# Mutating a nanobody against ThiS

The target was the bacterial thiamine biosynthesis protein ThiS: MLNISVNNQEFSVAEDCNLVQLILAAGFADQRIALAVNGEFVPKAQYSTTQLSQRDRVDIVKPIGGG

The starting nanobody, numbered sequentially along its chain, was: QVQLVESGGGSVQAGGSLRLSCAASGNTYSIKAMGWFRQAPGKEREGVAALSGFGVLTYYADSVKGRFTVSLDNAKNTVYLQMNSLKPEDTALYYCAAADIASYLVLYRPSLYDYWGQGTQVTVSA

This is the structural model for those sequences.
Amino acid sequence: MLNISVNNQEFSVAEDCNLVQLILAAGFADQRIALAVNGEFVPKAQYSTTQLSQRDRVDIVKPIGGG
Amino acid sequence: QVQLVESGGGSVQAGGSLRLSCAASGNTYSIKAMGWFRQAPGKEREGVAALSGFGVLTYYADSVKGRFTVSLDNAKNTVYLQMNSLKPEDTALYYCAAADIASYLVLYRPSLYDYWGQGTQVTVSA
């Protein structure tokens, strides 16, 4: 299990968890989002191949003011 | 639509262990998160441990990290709470809860849970 943060809240994830699985479990499925790992933007095309490491900081945001 | 039944509560001495179980029945297909909350007399209900996305994302309260482990048996629609190194301050009524939504917020916010069990008492004596 990896200890990571999502939007400044600590969680545990499986070591083989990719960002597609994380986005789904965190409740952002089918949403327009921006995602960063440790302050580095991750394009949507890389979600399924991006692996997490211990103590990674994941930030997931939705556009503000849009509909 | 969903019924939750807790079991495994009881009395133990400090340092002891208990394993709680929560079996879900009914329309369990809709469940996206399950977790454990507790309430001691005179205190607010607080989150203990929870899972979202069939165990992909797991939450623990700081007060229980390293001592408690939440796990899920998908085939049985049952969530467990293994409680080790119990302390008197762990004494509380423990509730199982389930939610129809997946969200990182649901894992520690009781107001987002749709279904609740009746609770099982855990008492830890010094």
């Amino acid at each position: 299990m990896l200890n990571i943060s999502v939007n400044n809240q600590e969680f545990s994830v499986a070591e083989d968890c990719n960002l597609v699985q994380l986005i789904l479990a965190a409740g952002f499925a089918d949403q327009r989002i921006a995602l960063a790992v440790n302050g580095e933007f991750v394009p949507k095309a890389q979600y399924s191949t991006t692996q997490l490491s211990q103590r990674d900081r994941v930030d997931i945001v939705k556009p503000i003011g849009g509909g | 639509q969903v019924q939750l039944v807790e079991s495994g509560g009881g009395s133990v001495q400090a340092g002891g262990s208990l394993r709680l179980s929560c079996a879900a029945s009914g329309n369990t297909y809709s469940i996206k998160a399950m977790g454990w909350f507790r309430q001691a007399p005179g205190k607010e209900r607080e989150g203990v441990a929870a899972l979202s996305g069939f165990g992909v994302l797991t939450y623990y309260a700081d007060s229980v990290k390293g001592r408690f482990t939440v796990s899920l048996d998908n085939a049985k629609n049952t969530v467990y709470l293994q409680m080790n190194s119990l302390k008197p301050e762990d004494t509380a009524l423990y509730y199982c809860a389930a939610a129809d939504i997946a969200s990182y917020l649901v894992l520690y916010r009781p107001s987002l849970y749709d279904y609740w069990g009746q609770g099982t008492q855990v008492t830890v004596s010094a």

Nothing here was measured experimentally; all structures and effects on binding are computational predictions.

1. The first round combined Val56→Met/Ala102→His. In the nanobody's CDR2, Val56 rested against Gln21 and Ala25 of the target helix, while Ala102 in CDR3 grazed the target from Leu24 to Gly27. Predicted affinity decreased sharply relative to the starting design, which remained the current lead. The variant could not be placed reliably on ThiS. A longer methionine or a polar imidazole may have fitted poorly against the helix, but the two effects could not be separated.

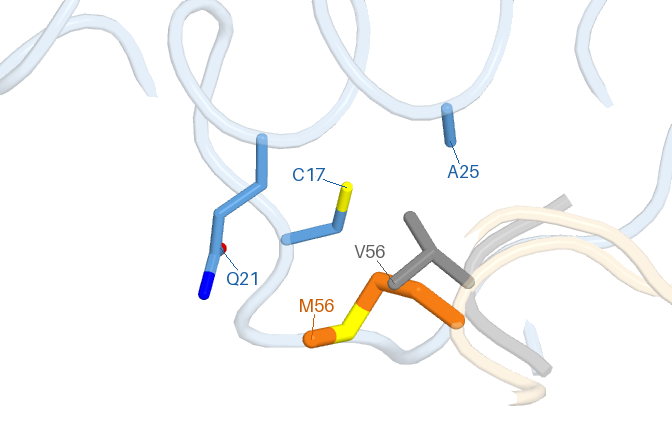
Val56→Met is shown with the old side chain in gray, the new one in orange, and target residues Cys17, Gln21 and Ala25 in blue. Throughout, dashed lines are the polar contacts of just the one model drawn; the text follows the consensus of the predictions, so the two can differ.

2. Ser52→Phe/Leu57→Tyr put two aromatic rings into CDR2. Ser52 had hydrogen-bonded to the backbone of target Ala25, and Leu57 had lain against Phe11, Ala25 and Ala26, bridging strand and helix. The predicted effect was strongly negative, and the pair was dropped. No dependable binding mode emerged. Phenylalanine has no hydroxyl to make the serine's bond, and either ring could have crowded the helix.

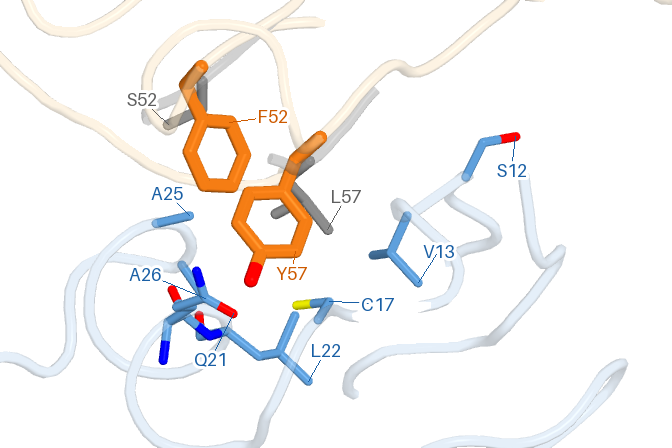
Leu57→Tyr and Ser52→Phe are overlaid on the earlier pose, near target Ser12, Val13, Leu22, Ala25 and Ala26.

3. With Ser52→Thr/Ala102→Lys, the side chain bonded to target Ala25 gained a methyl group, and the alanine skimming the helix end became long and charged. A large decrease in predicted affinity followed, so the lead was unchanged. The complex was too uncertain to read contacts from. Since threonine retains a hydroxyl, I suspected the lysine, whose charge would have faced a mostly nonpolar patch, though it was not tested alone.

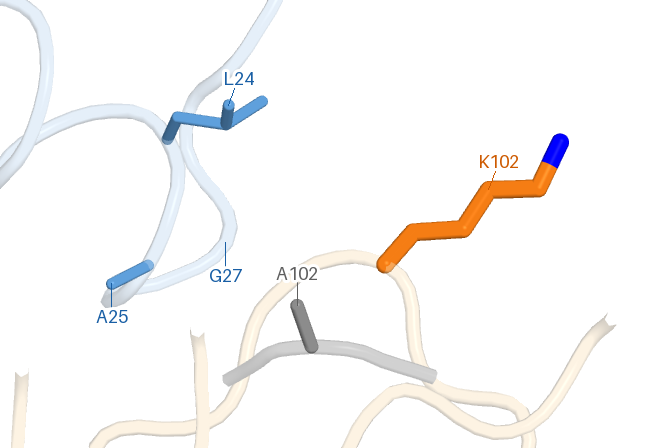
Ala102→Lys is superimposed on the earlier pose beside target Leu24, Ala25 and Gly27.

4. Leu57→Gln was made on its own, at the residue touching target Phe11, Ala25 and Ala26. Predicted affinity fell steeply, and leucine stayed. Again there was no trustworthy pose, but this time a single mutation was responsible. Glutamine is close to leucine in size, so the likely problem was polarity: an amide tucked among a phenyl ring and two methyl groups would give up water and find little to bond with.

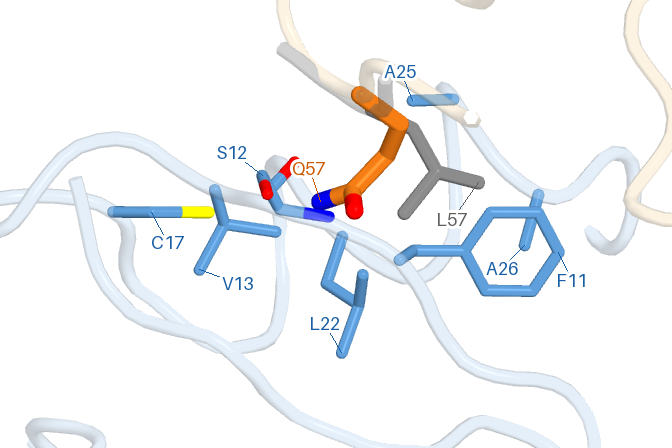
Leu57→Gln is laid onto the earlier pose, with target Phe11, Leu22, Ala25 and Ala26 among its neighbors.

5. Next came Thr58→Ile/Tyr104→Ile/Val106→Phe. Thr58 in CDR2 paired its backbone with that of target Ser12. Tyr104 in CDR3 lay against Asn7, Phe11, Ala26 and Phe28, with a hydrogen bond to Asn7 and a main-chain bond to Ala26, whereas Val106 had no persistent partner. Predicted affinity was essentially unchanged, and the variant was not adopted. Both backbone bonds survived. Ile58 reached Met1, Ile104 lost Asn7 but added Val6 to its hydrophobic neighbors, and Phe106 made no lasting contact. An aliphatic residue could apparently occupy the tyrosine's site, although gains and losses may have cancelled.

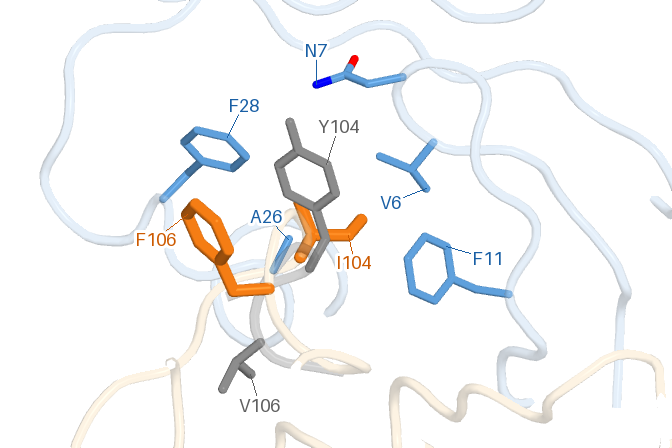
Tyr104→Ile and Val106→Phe appear with target Val6, Asn7, Phe11, Ala26 and Phe28.

6. Tyr108→Phe removed the hydroxyl from a CDR3 ring that leaned on Gln9 of the target strand. The predicted effect was neutral, and the lead kept its tyrosine. Phe108 held on to Gln9 and also touched Phe11, suggesting that the ring did the packing and the hydroxyl contributed little.

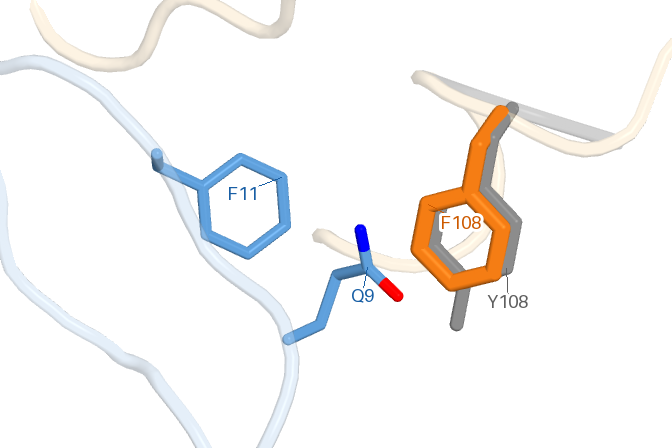
Tyr108→Phe is seen next to target Gln9 and Phe11.

7. Leu57→Val/Tyr104→Phe/Tyr108→Ile trimmed three interface residues: the leucine between target Phe11 and the helix, the tyrosine bonded to Asn7, and the tyrosine on Gln9. Predicted affinity decreased, and none was retained. The variant had no well-defined position on the target. Each replacement was hydrophobic, so reach and shape may have mattered too, but no one mutation could be blamed.

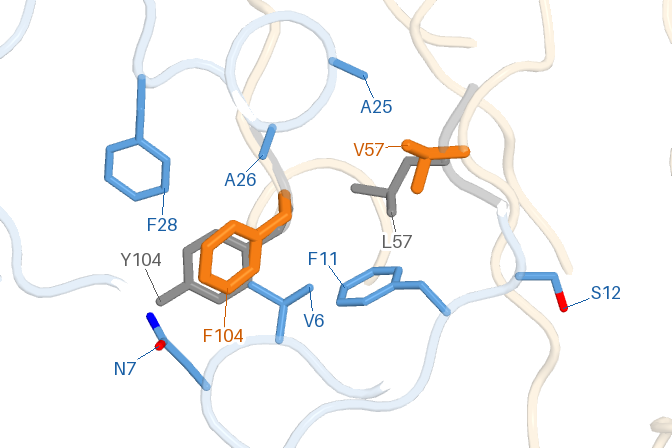
Tyr104→Phe and Leu57→Val are drawn with target Asn7, Phe11, Ala25, Ala26 and Phe28.

8. Thr58→Ile/Ala102→Leu altered the residue backbone-paired with target Ser12 and the alanine that only brushed the helix end. Here the predicted effect was positive, and this variant became the current lead. Ile58 preserved the pairing while its side chain met Met1 and Ser12, and Leu102 settled against Leu24 and Ala25. Extra nonpolar surface at two edges of the interface probably helped. Leucine also seemed a better match for the helix than histidine or lysine, though the credit belonged to the pair.

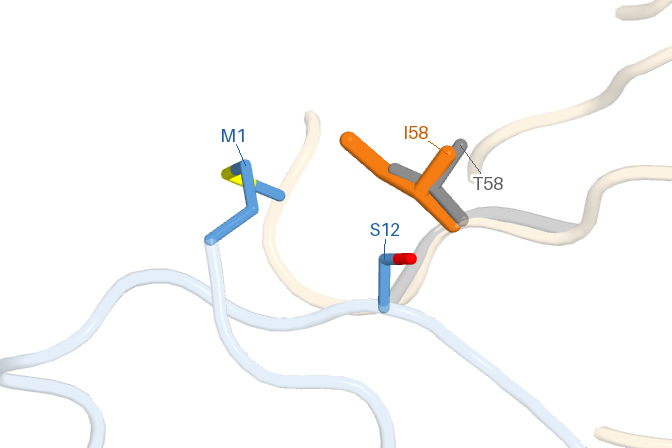
Thr58→Ile is shown alongside target Met1 and Ser12.

9. The new lead received Val56→Tyr/Tyr59→Glu/Leu102→Ser. Val56 had contacted target Gln21 and Ala25, Tyr59 in CDR2 had rested on Phe11, and Leu102 had covered Leu24 and Ala25. Predicted affinity dropped heavily, and the set was discarded. No credible complex was obtained. Plausible causes included extra bulk against the helix, a carboxylate beside Phe11, and the loss of the leucine's hydrophobic packing.

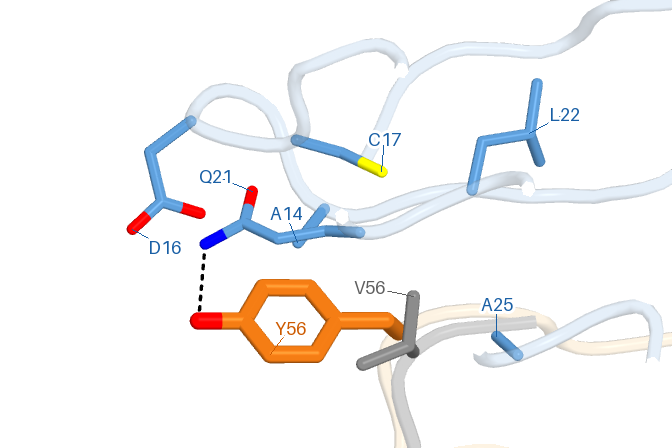
Val56→Tyr is pictured near target Cys17, Gln21, Leu22 and Ala25.

10. Ser52→Thr/Tyr104→Arg changed the hydrogen-bond partner of target Ala25 and the ring lodged among Asn7, Phe11, Ala26 and Phe28. Predicted affinity increased, and both mutations entered the lead. Thr52 kept the bond to Ala25, which strengthened the case against the lysine in round 3. Arg104, however, had no stable target contact. The nanobody's Leu105 instead packed against Val6 and Phe11, Leu102 shifted from Leu24 and Ala25 to Ala26, and Tyr59 left Phe11. Leu105 may have partly replaced the tyrosine, but the contacts did not really explain the gain.

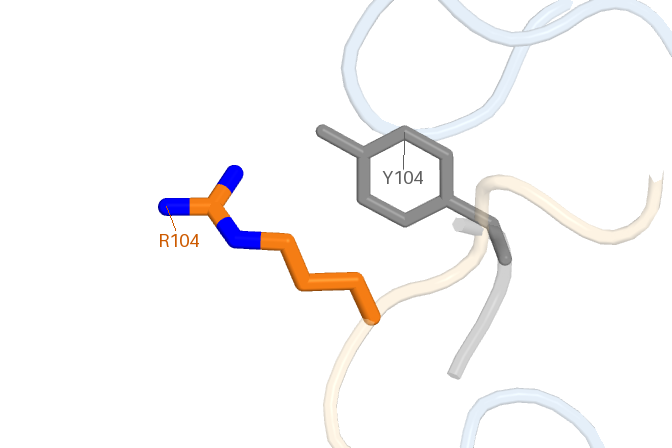
Tyr104→Arg is shown with the old binder overlaid on the new pose and no target residue near enough to draw.

11. Tyr29→Phe/Phe54→Asp/Arg104→Tyr involved one residue each from CDR1, CDR2 and CDR3, none of them in steady contact with ThiS. The predicted effect was positive, making this the current lead. The restored Tyr104 sat among target Val6, Asn7, Phe11, Ala26 and Phe28, and regained its bonds to Asn7 and the Ala26 backbone. Tyr59 returned to Phe11, Thr52 and Leu102 packed against Ala25, and Leu105 withdrew. Asp54 only grazed Ala25, and Phe29 remained off the interface. Refilling the tyrosine's site was an attractive explanation, but removing it had accompanied a gain one round earlier, so the other mutations may well have contributed.

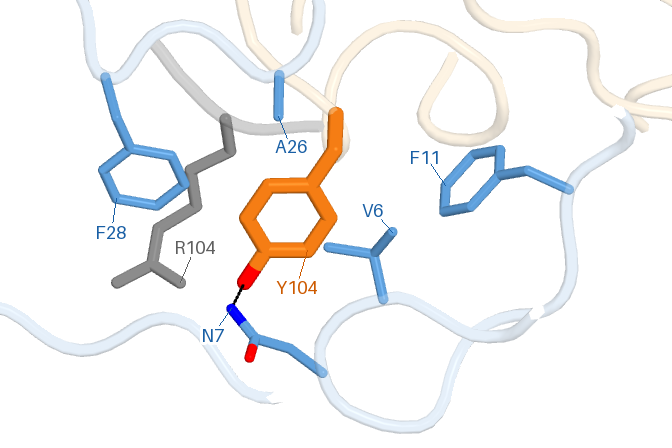
Arg104→Tyr is shown with the old binder overlaid on the new pose, among target Val6, Asn7, Phe11, Ala26 and Phe28.

12. In Leu57→Phe/Ser103→Ala/Tyr104→Met, both residues spanning target Phe11 and Ala26 were replaced, along with a CDR3 serine that lightly touched Ala26 and Gly27. There was a large loss of predicted affinity, and the lead stood. Phe57 left Phe11 and Ala26 for Val13, Cys17, Gln21 and Leu22, keeping Ala25. Met104 lost Val6, Asn7 and Phe28, and its backbone bond moved from Ala26 to Ala25, which Ala103 just brushed. Leu105 moved in again, while nanobody residues 52, 56 and 58 each lost a packing contact. The larger ring at 57 may have pushed the loops out of register.

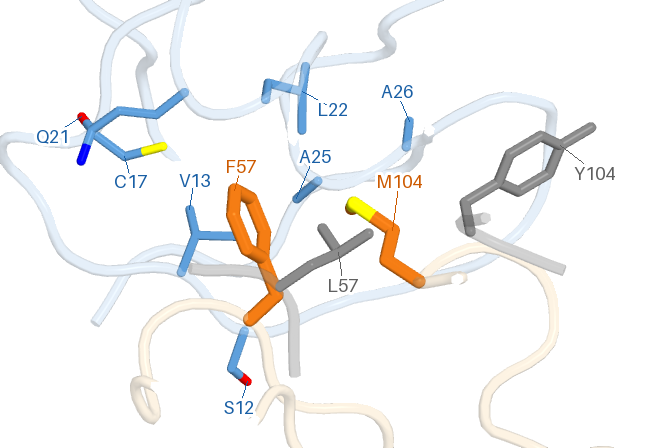
Tyr104→Met and Leu57→Phe are displayed with target Val13, Cys17, Gln21, Leu22, Ala25 and Ala26.

13. Tyr104→Glu/Leu107→Val/Tyr108→Val was confined to CDR3. Tyr104 had occupied its site by target Asn7 and Phe28, Leu107 had touched Phe11, and Tyr108 now contacted both Gln9 and Phe11. Predicted affinity went down, so these were not carried forward. Glu104 retained only Phe28 of its old neighbors and formed a salt bridge with target Lys62, while Leu105 took over the Ala26 backbone bond and touched Phe11. Both valines kept their partners, but Leu102 lost Ala25 and Ile58 traded packing on Ser12 for Met1. The salt bridge, probably exposed to water, seemed not to compensate for three smaller side chains.

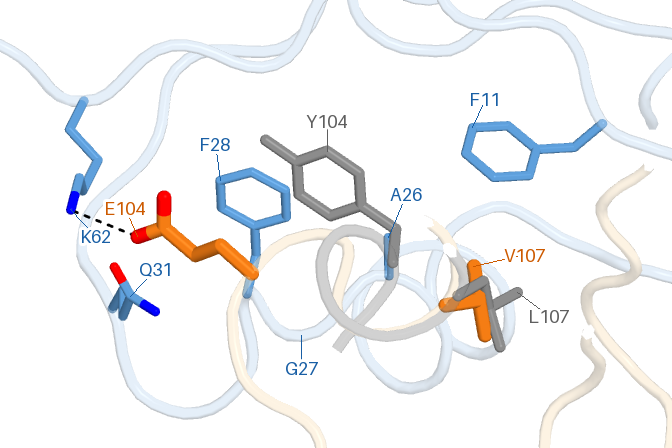
Tyr104→Glu and Leu107→Val are shown with the old binder overlaid on the new pose, near target Phe11, Ala26, Phe28 and Lys62.

14. Ser103→Ala/Tyr108→Leu changed the serine skirting target Ala26 and Gly27 and the ring over Gln9 and Phe11. The predicted effect was strongly negative, leaving the lead as it was. Neither new residue held a steady contact. Tyr104 lost its packing on Asn7 and its backbone bond to Ala26, and Leu102 came off Ala25, although Leu57 picked up Leu22. CDR3 appeared to have loosened, perhaps because the ring or the serine hydroxyl had supported its shape.

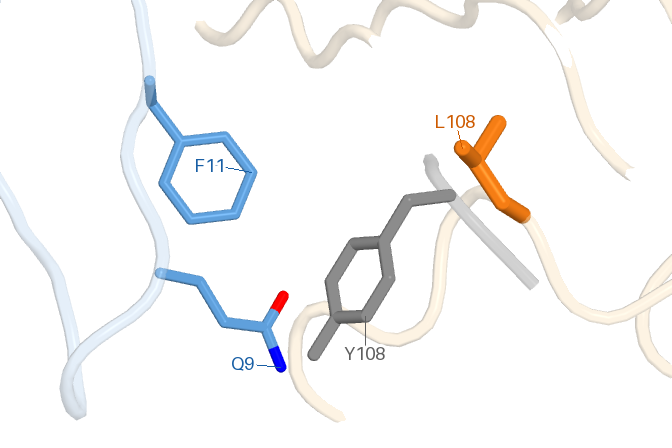
Tyr108→Leu is viewed beside target Gln9 and Phe11.

15. Val56→Phe/Ile58→Tyr/Tyr108→Asn addressed the valine on target Gln21 and Ala25, the isoleucine on Ser12, and the tyrosine on Gln9 and Phe11. Predicted affinity decreased greatly, and the variant was set aside. Tyr58 maintained the backbone pairing and touched Met1 and Ser12. Phe56, however, retained only Gln21, Thr52 stopped packing on Ala25, and Asn108 scarcely reached Gln9. The pattern fitted a preference for a compact residue at 56 and a ring at 108, without isolating either.

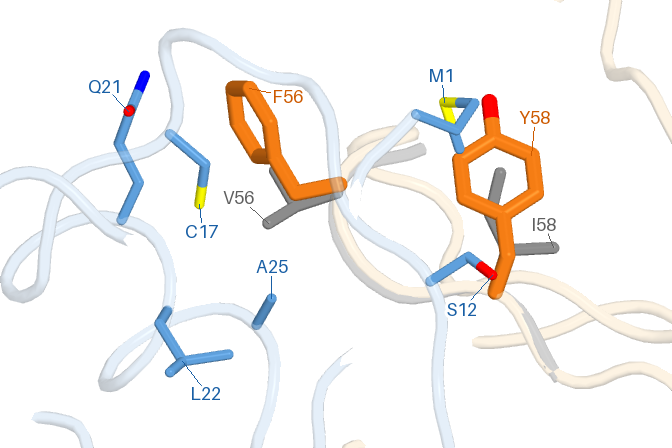
Val56→Phe and Ile58→Tyr are drawn with target Met1, Ser12, Gln21 and Ala25.

16. Tyr113→Leu was a single mutation late in CDR3, where the tyrosine had no regular contact with ThiS. Predicted affinity increased, and the variant became the current lead. Leu113 made no steady contact either, and the only interface change was that Thr52 no longer packed against target Ala25. The contacts did not account for the gain, which may have come indirectly through the loop's conformation.

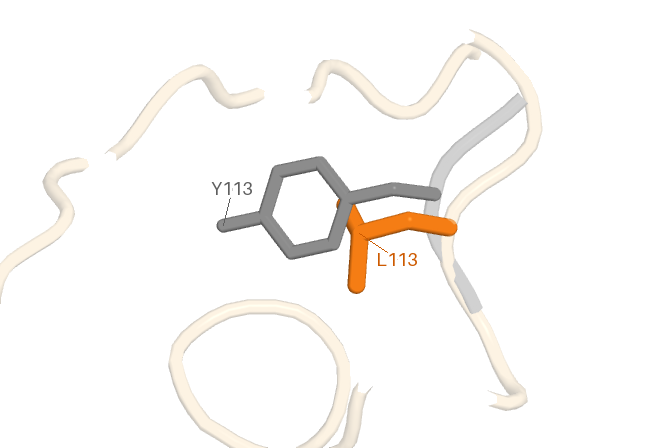
Tyr113→Leu is shown with no target residue close enough to be drawn.

The best design overall was the lead from round 16, carrying Tyr29→Phe/Ser52→Thr/Phe54→Asp/Thr58→Ile/Ala102→Leu/Tyr113→Leu. Its predicted affinity was far higher than at the start, and its interface was modelled with confidence.

Its sequence was: QVQLVESGGGSVQAGGSLRLSCAASGNTFSIKAMGWFRQAPGKEREGVAALTGDGVLIYYADSVKGRFTVSLDNAKNTVYLQMNSLKPEDTALYYCAAADILSYLVLYRPSLLDYWGQGTQVTVSA

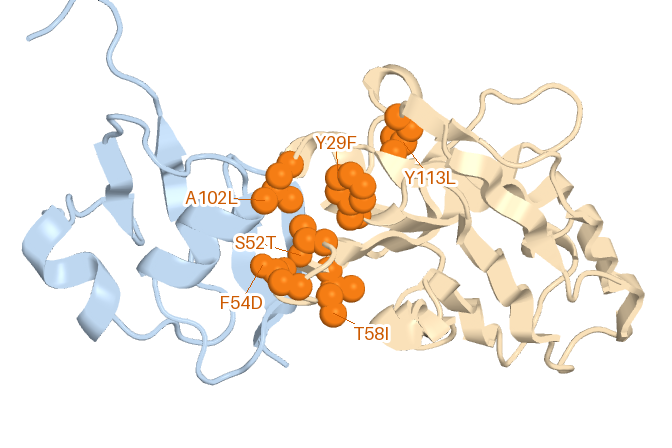
The whole final complex is shown with the target in pale blue, the nanobody in pale orange, and side chains that differ from the start as orange spheres.

Taken together, the predictions favored hydrophobic coverage of target Phe11 and the helix end at Ala25 and Ala26. On the nanobody, Leu57 bridged the two, and every variant replacing it lost predicted affinity. Tyr59, Leu107 and Tyr108 surrounded Phe11, with tyrosine or phenylalanine serving equally at 108. Tyrosine at 104 combined packing on Phe11 and Phe28 with bonds to Asn7 and the Ala26 backbone, although variants with isoleucine or arginine showed that it was not indispensable.

Around that core, the models favored compact Val56 and nonpolar Leu102 against the helix, a small hydroxyl residue at 52, and isoleucine at 58 with its backbone paired to target Ser12. Framework Lys65 formed a salt bridge with target Glu10; the nanobody's Asp62 lay near the same negative charge, but neither was varied. The predictions argued most directly against a polar residue at 57. On evidence from combined mutations, they also disfavored bulk at 52, 56 and 57, charge at 59, polar or charged residues at 102, alanine at 103, and loss of the ring at 108.